The starting design is a helical minibinder of 94 residues, set against an HTH domain protein from Halobacteria.

Target sequence: MSELTRETEREILEILIAESPLGVMEIAKTAERHPITVDQTCARLHEKGYIHSRGRGRYEVTENGVRQI

Starting design: SEEEAAEAQAARELPGISPREQVLGLLRIILELPGGQVDVAKQLLRTTGKNVRRADPKYAKVADELIRLADSGANAKEIMRAAARIIEEALRIQ

In silico complex, binder last:
Amino acid sequence: MSELTRETEREILEILIAESPLGVMEIAKTAERHPITVDQTCARLHEKGYIHSRGRGRYEVTENGVRQI
Amino acid sequence: SEEEAAEAQAARELPGISPREQVLGLLRIILELPGGQVDVAKQLLRTTGKNVRRADPKYAKVADELIRLADSGANAKEIMRAAARIIEEALRIQ
């Protein structure tokens, strides 16, 4: 896993800890990342159990996700 | 301009994501966009189309269809329907 990938994952987790639930477009605006980058990063975080879907394309951080920060 | 900034961002970020993942992400985002965000949808179609075309010749036809849709006069409902059809075709590429 590249350092950039880990950096993006951390950025998104920090955003969601502060402001969840958020959708991909809201996260992308705050992170200043392309929405596709955010979508793919969220998919990885979801697979790892660090975020979960709140419906309507929004995500919320899990307890395991919080522990990563 | 905003379009130039968006294209530069896509050119920096999207090459690291496989064409299939880009197309899946595009679908997820477009399906959840609030109504009336036609310009946002068109920008996403255009930037994703250009990048998958560059990344893999097998996506050239699908990429051109996405870009043509973005450059059309289509309204929000037409974009959603057409993009979904094009992306379903793209997901069948091996």

Binder helix 1 lays Gln9, Glu13 and Leu14 along the target's stretch from Glu32 to Thr37. From helix 2, Ile29 rests on a nonpolar patch formed by target Val24, Met25, Pro35 and Ile36, while Arg28 makes a salt bridge with target Asp39. Helix 3 sets Leu44 against target Pro35. Residues belong to the binder unless marked as the target's.

All structures are computed, and each edit's effect is inferred from the modelled interface rather than measured.

## Step 1: positions 33 and 40

With L33Y and V40P, the binder is predicted to bind more tightly, and this becomes the parent sequence, the base for further edits. Tyr33 lies against target Met25 from a loop, as leucine did, and position 40 in helix 3 only grazes that methionine before and after. These contacts do not explain the gain or assign it to either edit.

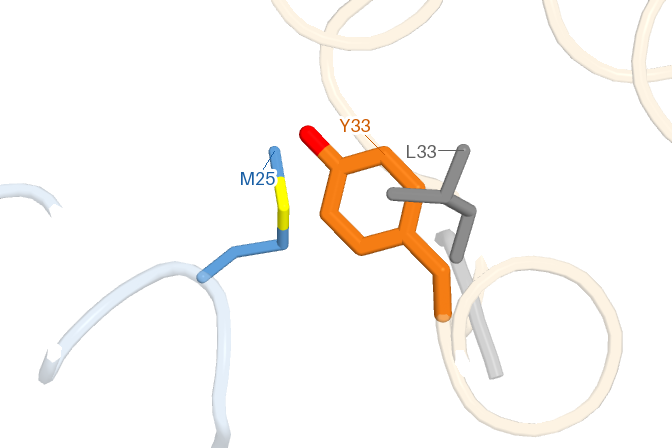
L33Y beside target Met25, with the old side chain in gray, the new one in orange and the target in blue. Only one of the repeated predictions is pictured each time, with dashes for its possible hydrogen bonds; a bond that most other predictions lack is treated as absent in the text.

## Step 2: positions 13, 17 and 48

E13W, I17M and T48I give a variant predicted to bind much more weakly. In the parent sequence, Glu13 hydrogen-bonds to target Thr37 and the target's His34 backbone, while Ile17 and Thr48 touch target Ile36. The variant cannot be placed reliably. Tryptophan's bulk and inability to accept those bonds offer one possible cause.

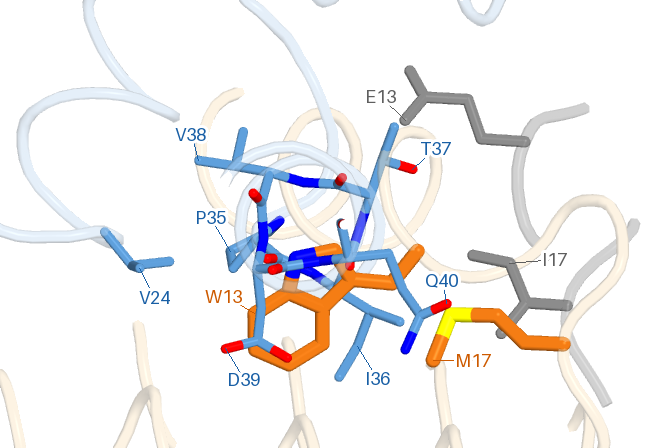
E13W and I17M laid onto the parent's pose, near target Ile36, Thr37 and Gln40.

## Step 3: positions 14 and 28

Predicted binding is far weaker after L14G and R28I. Glycine removes the helix 1 side chain that covered target His34 and Ile36, and isoleucine cannot keep the salt bridge to target Asp39. Either loss could matter, and no dependable pose emerges.

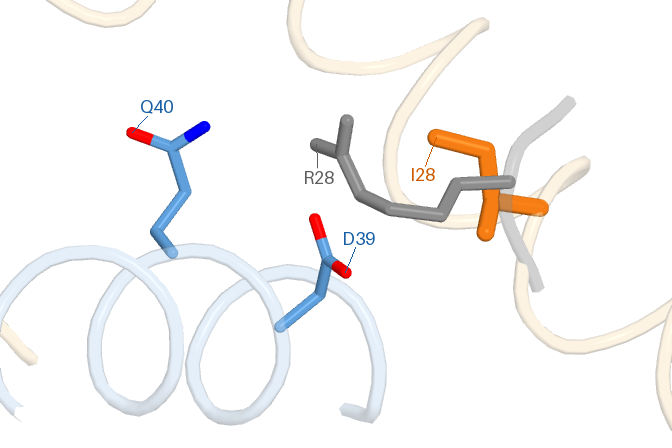
R28I overlaid on the parent's pose, beside target Asp39 and Gln40.

## Step 4: positions 25, 32 and 60

G25S, E32N and A60R leave predicted binding about the same, so the parent sequence stands. In helix 2, Ser25 fits against target Ile36 and adds hydrogen bonds to target Asp39 and Gln40. Asn32 loses glutamate's bond to the backbone of target Gly57, and Arg60 makes no lasting contact. Ile17 and Gln22 also leave target Ile36, and Thr47 loses a bond to target His34, so gains and losses may cancel.

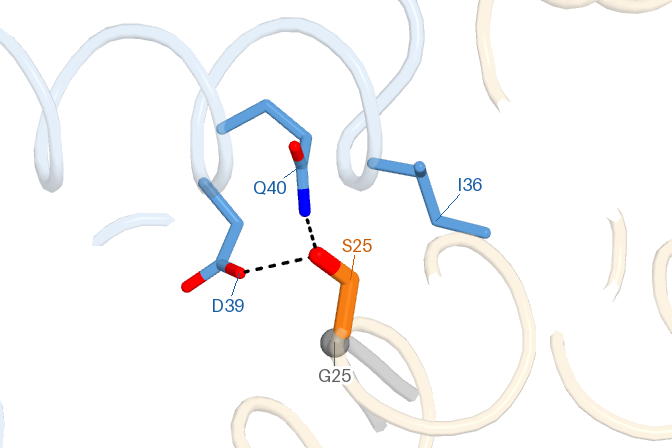
G25S among target Ile36, Asp39 and Gln40.

## Step 5: positions 13, 44 and 47

The variant carrying E13N, L44N and T47Y is expected to bind much more weakly. Its placement is uncertain, but asparagine may be too short to reproduce Glu13's bonds to target His34 and Thr37. In helix 3, a polar group replaces the leucine on target Pro35, and a large ring replaces the threonine bonded to target His34.

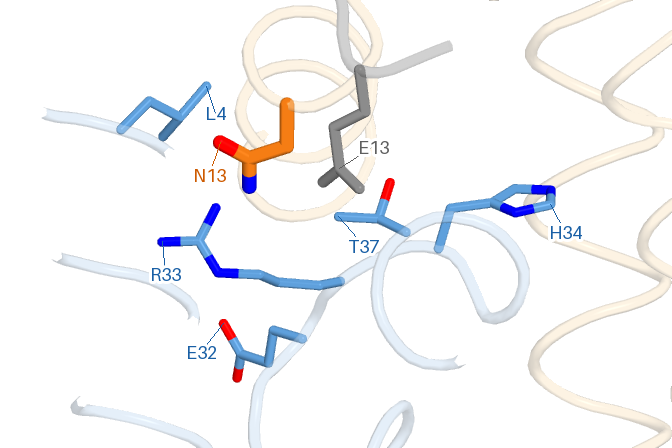
E13N with target Arg33, His34 and Thr37.

## Step 6: positions 9, 21 and 32

Q9T, E21R and E32R make no appreciable difference to predicted binding and are not kept. Thr9 still leans on target Arg33 and His34, without glutamine's hydrogen bonds to the target backbone. Arg21 only brushes target Gln40, as glutamate did, and Arg32 touches target Gly57 without bonding to it. Glu13 gains a salt bridge to target Arg33, which may offset the lost bonds.

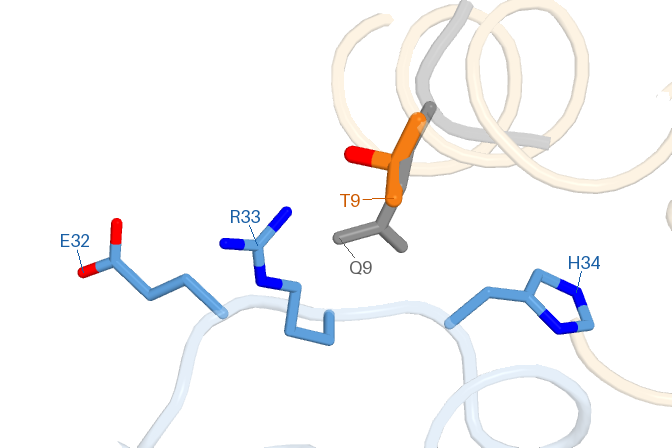
Q9T alongside target Glu32, Arg33 and His34.

## Step 7: positions 21, 25 and 29

Together, E21L, G25W and I29N sharply weaken predicted binding. All three lie in helix 2, and the variant has no trustworthy pose. Glu21 had little contact to lose, but tryptophan probably crowds target Ile36 and Asp39, and asparagine is a poor chemical match for the nonpolar patch that Ile29 covered.

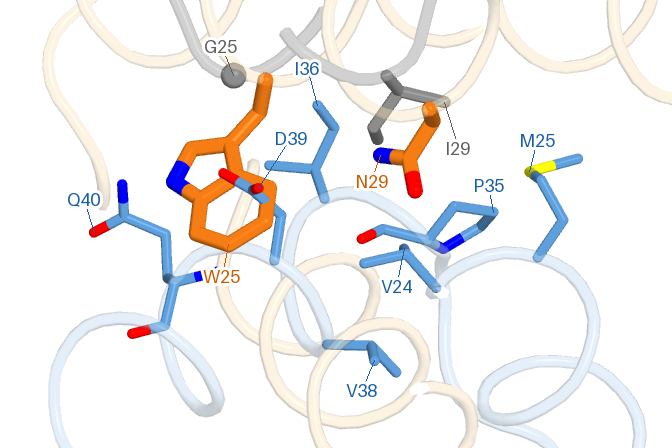
I29N and G25W laid onto the parent's pose, near target Val24, Met25, Pro35, Ile36 and Asp39.

## Step 8: positions 28 and 33

After R28F and Y33D, the design is predicted to bind far more weakly. Phe28 gives up the salt bridge to target Asp39 and finds no stable partner, while the short, charged Asp33 hardly reaches target Met25. Thr47 and Thr48 also lose their contacts. Removing both charge pairing and nonpolar packing plausibly explains the drop.

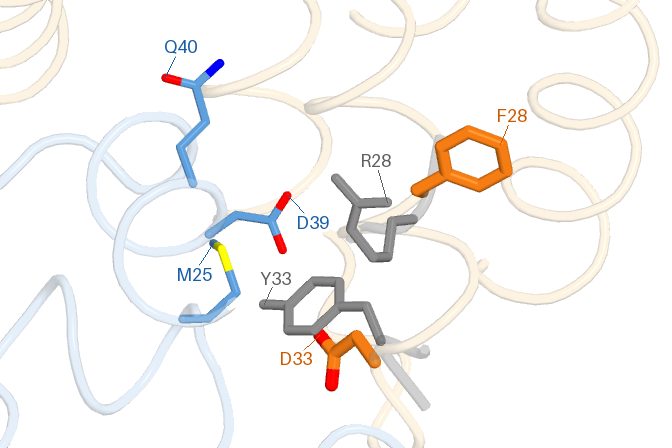
R28F and Y33D with target Met25, Asp39 and Gln40.

## Step 9: positions 9, 33 and 44

Much weaker binding is predicted for Q9E, Y33E and L44A. Glu9 disengages from the target loop that glutamine held, perhaps because it cannot donate hydrogen bonds and brings a negative charge toward target Glu32. Glu33 bonds to the backbone of target Val24 and Met25, but sits near the like charge of target Glu26. Ala44 still touches target Pro35.

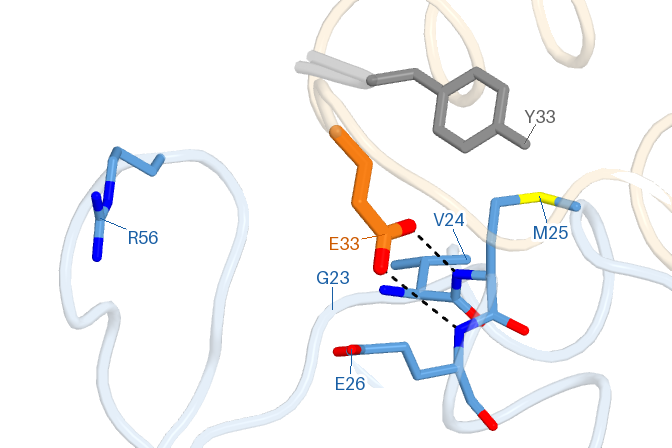
Y33E near target Gly23, Val24, Met25 and Glu26.

## Step 10: positions 25, 32 and 33

G25S, E32N and Y33L yield a design predicted to bind more tightly, and it becomes the parent sequence. Where glycine scarcely made contact, Ser25 nestles against target Ile36 and hydrogen-bonds to target Asp39 and Gln40. Asn32 meets target Arg56 and Gly57, the restored Leu33 stays on target Met25, and the backbone of Glu21 gains a bond to target Gln40.

The first two edits also appeared in step 4, alongside Tyr33 and Arg60, with no net gain. Any benefit from them therefore seems to depend on the surrounding sequence.

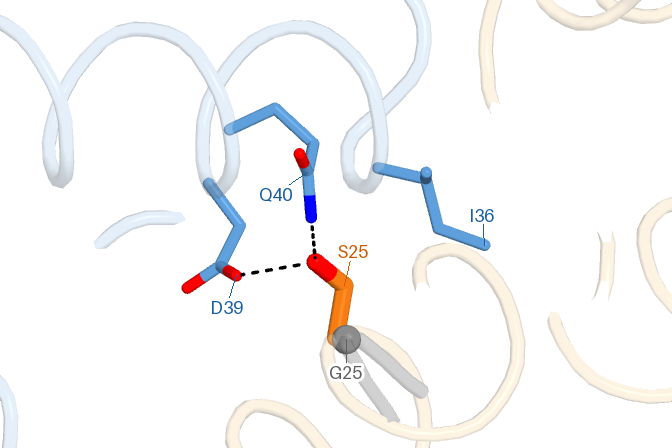
G25S facing target Ile36, Asp39 and Gln40.

## Step 11: positions 9 and 44

With Q9E and L44A, the binder is expected to bind much more weakly. Glu9 again loses contact with target Glu32, Arg33 and His34, and Ala44 only skims target Pro35. Position 33 is unchanged this time, so this pair is damaging without Y33E, though the share of each edit is unknown.

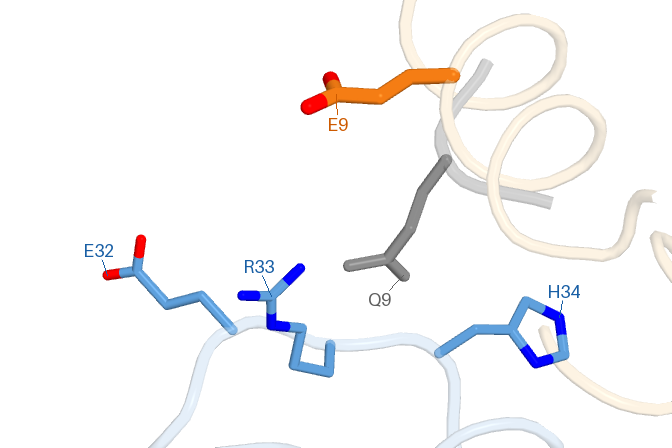
Q9E beside target Glu32, Arg33 and His34.

## Step 12: positions 10, 25 and 26

A10Y, S25L and L26F bring a large fall in predicted binding. Leucine cannot make Ser25's bonds to target Asp39 and Gln40, and aromatic rings replace side chains that lightly touched target His34 and Ile36. Crowding is plausible, but there is no reliable pose to confirm it.

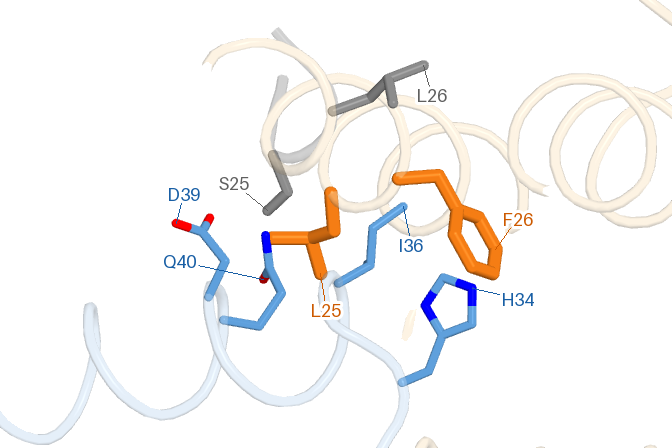
S25L and L26F overlaid on the parent's pose, near target His34, Ile36, Asp39 and Gln40.

## Step 13: positions 9, 17 and 44

The combination of Q9E, I17N and L44R is predicted to bind far more weakly. It settles into no clear position on the target. Besides repeating the glutamate at position 9, it makes the loop residue beside target Gln40 polar and puts a long, charged side chain where leucine met target Pro35, a likely mismatch.

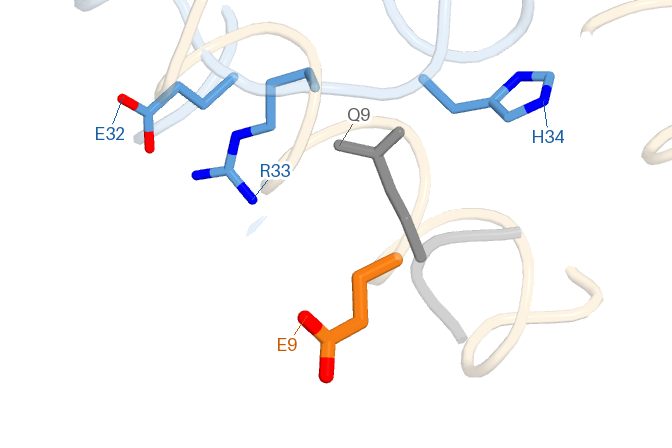
Q9E laid onto the parent's pose, with target Glu32, Arg33 and His34.

## Step 14: positions 6, 21 and 80

Predicted binding tightens with A6L, E21A and M80K, and all three enter the parent sequence. Leu6 reaches from helix 1 to target Pro35, where alanine had no regular contact. Ala21 keeps the hydrogen bond to target Gln40 because it comes from the backbone, and position 80 in helix 5 stays out of contact. Gln9 and Thr47 each lose a hydrogen bond. The added nonpolar packing is a reasonable explanation, although A6L is not tested alone.

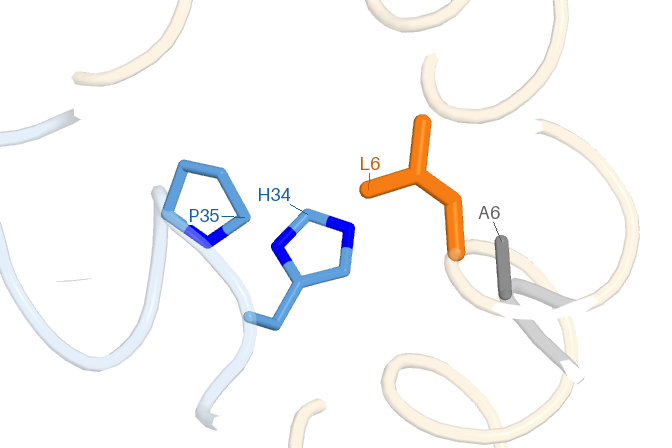
A6L next to target His34 and Pro35.

## Step 15: positions 25 and 44

S25A and L44I produce a variant predicted to bind more weakly. Ala25 remains against target Ile36 and Asp39 but lacks the hydroxyl that bonded to target Asp39 and Gln40. Ile44 retains leucine's contacts with target Met25 and Pro35, although Ile29 slips off that methionine. The missing hydrogen bonds are a likely cause, with altered packing also possible.

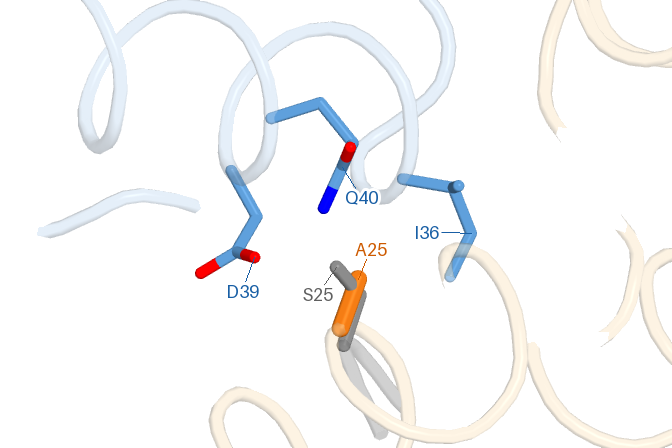
S25A with target Ile36, Asp39 and Gln40.

## Step 16: positions 14, 32 and 44

For L14Y, N32H and L44T, the prediction is much weaker binding. Tyr14 leaves leucine's place on target His34 and Ile36 and merely grazes target Thr37. His32 keeps the contacts with target Arg56 and Gly57, while Thr44 holds target Pro35 but loses target Met25. Leu6, Gln9 and Glu13 all shed packing, suggesting that helix 1 shifts.

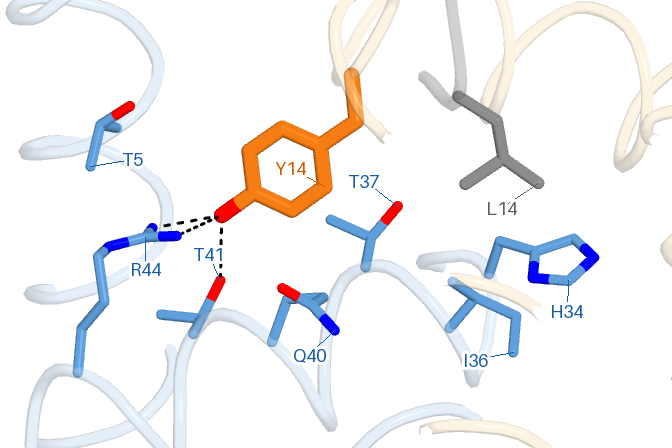
L14Y among target His34, Ile36, Thr37 and Gln40.

## Step 17: positions 10, 29 and 44

With A10M, I29V and L44V, the design is expected to bind more weakly. Met10 makes fuller contact with target His34, but Glu13 and Leu14 stop packing there. Val29 no longer reaches target Pro35 or Ile36, and Val44 has only glancing contacts. Valine appears too short to cover this patch as the larger side chains do.

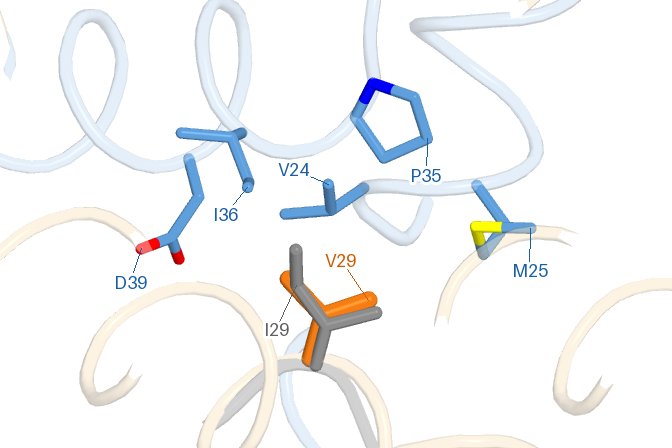
I29V beside target Val24, Met25, Pro35, Ile36 and Asp39.

## Step 18: positions 21, 25 and 40

A21V, S25D and P40K greatly weaken predicted binding. No convincing pose is found, but Asp25 would put a negative charge beside target Asp39, where serine made a hydrogen bond, so repulsion is plausible. Ala21 bonded through its backbone and Pro40 hardly met target Met25, leaving the effects of their replacement unclear.

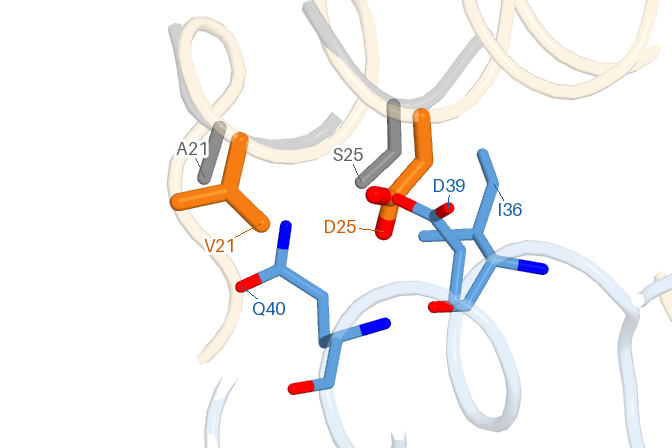
S25D and A21V overlaid on the parent's pose, near target Ile36, Asp39 and Gln40.

## The resulting design

The best design is that of step 14, predicted to bind much more tightly than the start, with a confidently modelled interface. It carries A6L, E21A, G25S, E32N, V40P and M80K, with position 33 back to its original leucine.

Final sequence: SEEEALEAQAARELPGISPRAQVLSLLRIILNLPGGQVDPAKQLLRTTGKNVRRADPKYAKVADELIRLADSGANAKEIKRAAARIIEEALRIQ

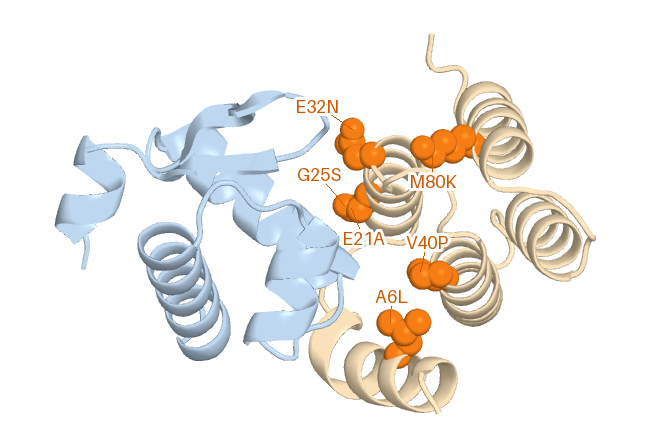
The whole final complex, with the target in pale blue, the binder in pale orange and the side chains that differ from the start as orange spheres.

## What this target wants

The predictions favor aliphatic side chains around target Met25, Pro35 and Ile36, supplied by Leu6, Leu14, Ile29 and Leu44. Around that patch they favor matched polar groups: Glu13 for target His34 and Thr37, Arg28 for target Asp39, and the small hydroxyl of Ser25 for target Asp39 and Gln40. Position 9 suits a neutral polar residue such as glutamine or threonine, while positions 21 and 32 tolerate varied charge.

The predictions disfavor glutamate at position 9, bulk or negative charge at 25, acidic residues at 33, shorter or polar residues at 29, and the loss of Glu13, Leu14 or Arg28. Every variant replacing Leu44 is also predicted to bind more weakly. Because the edits always come in groups, each preference is an inference, firmest where the pattern recurs, as at positions 9, 25 and 44.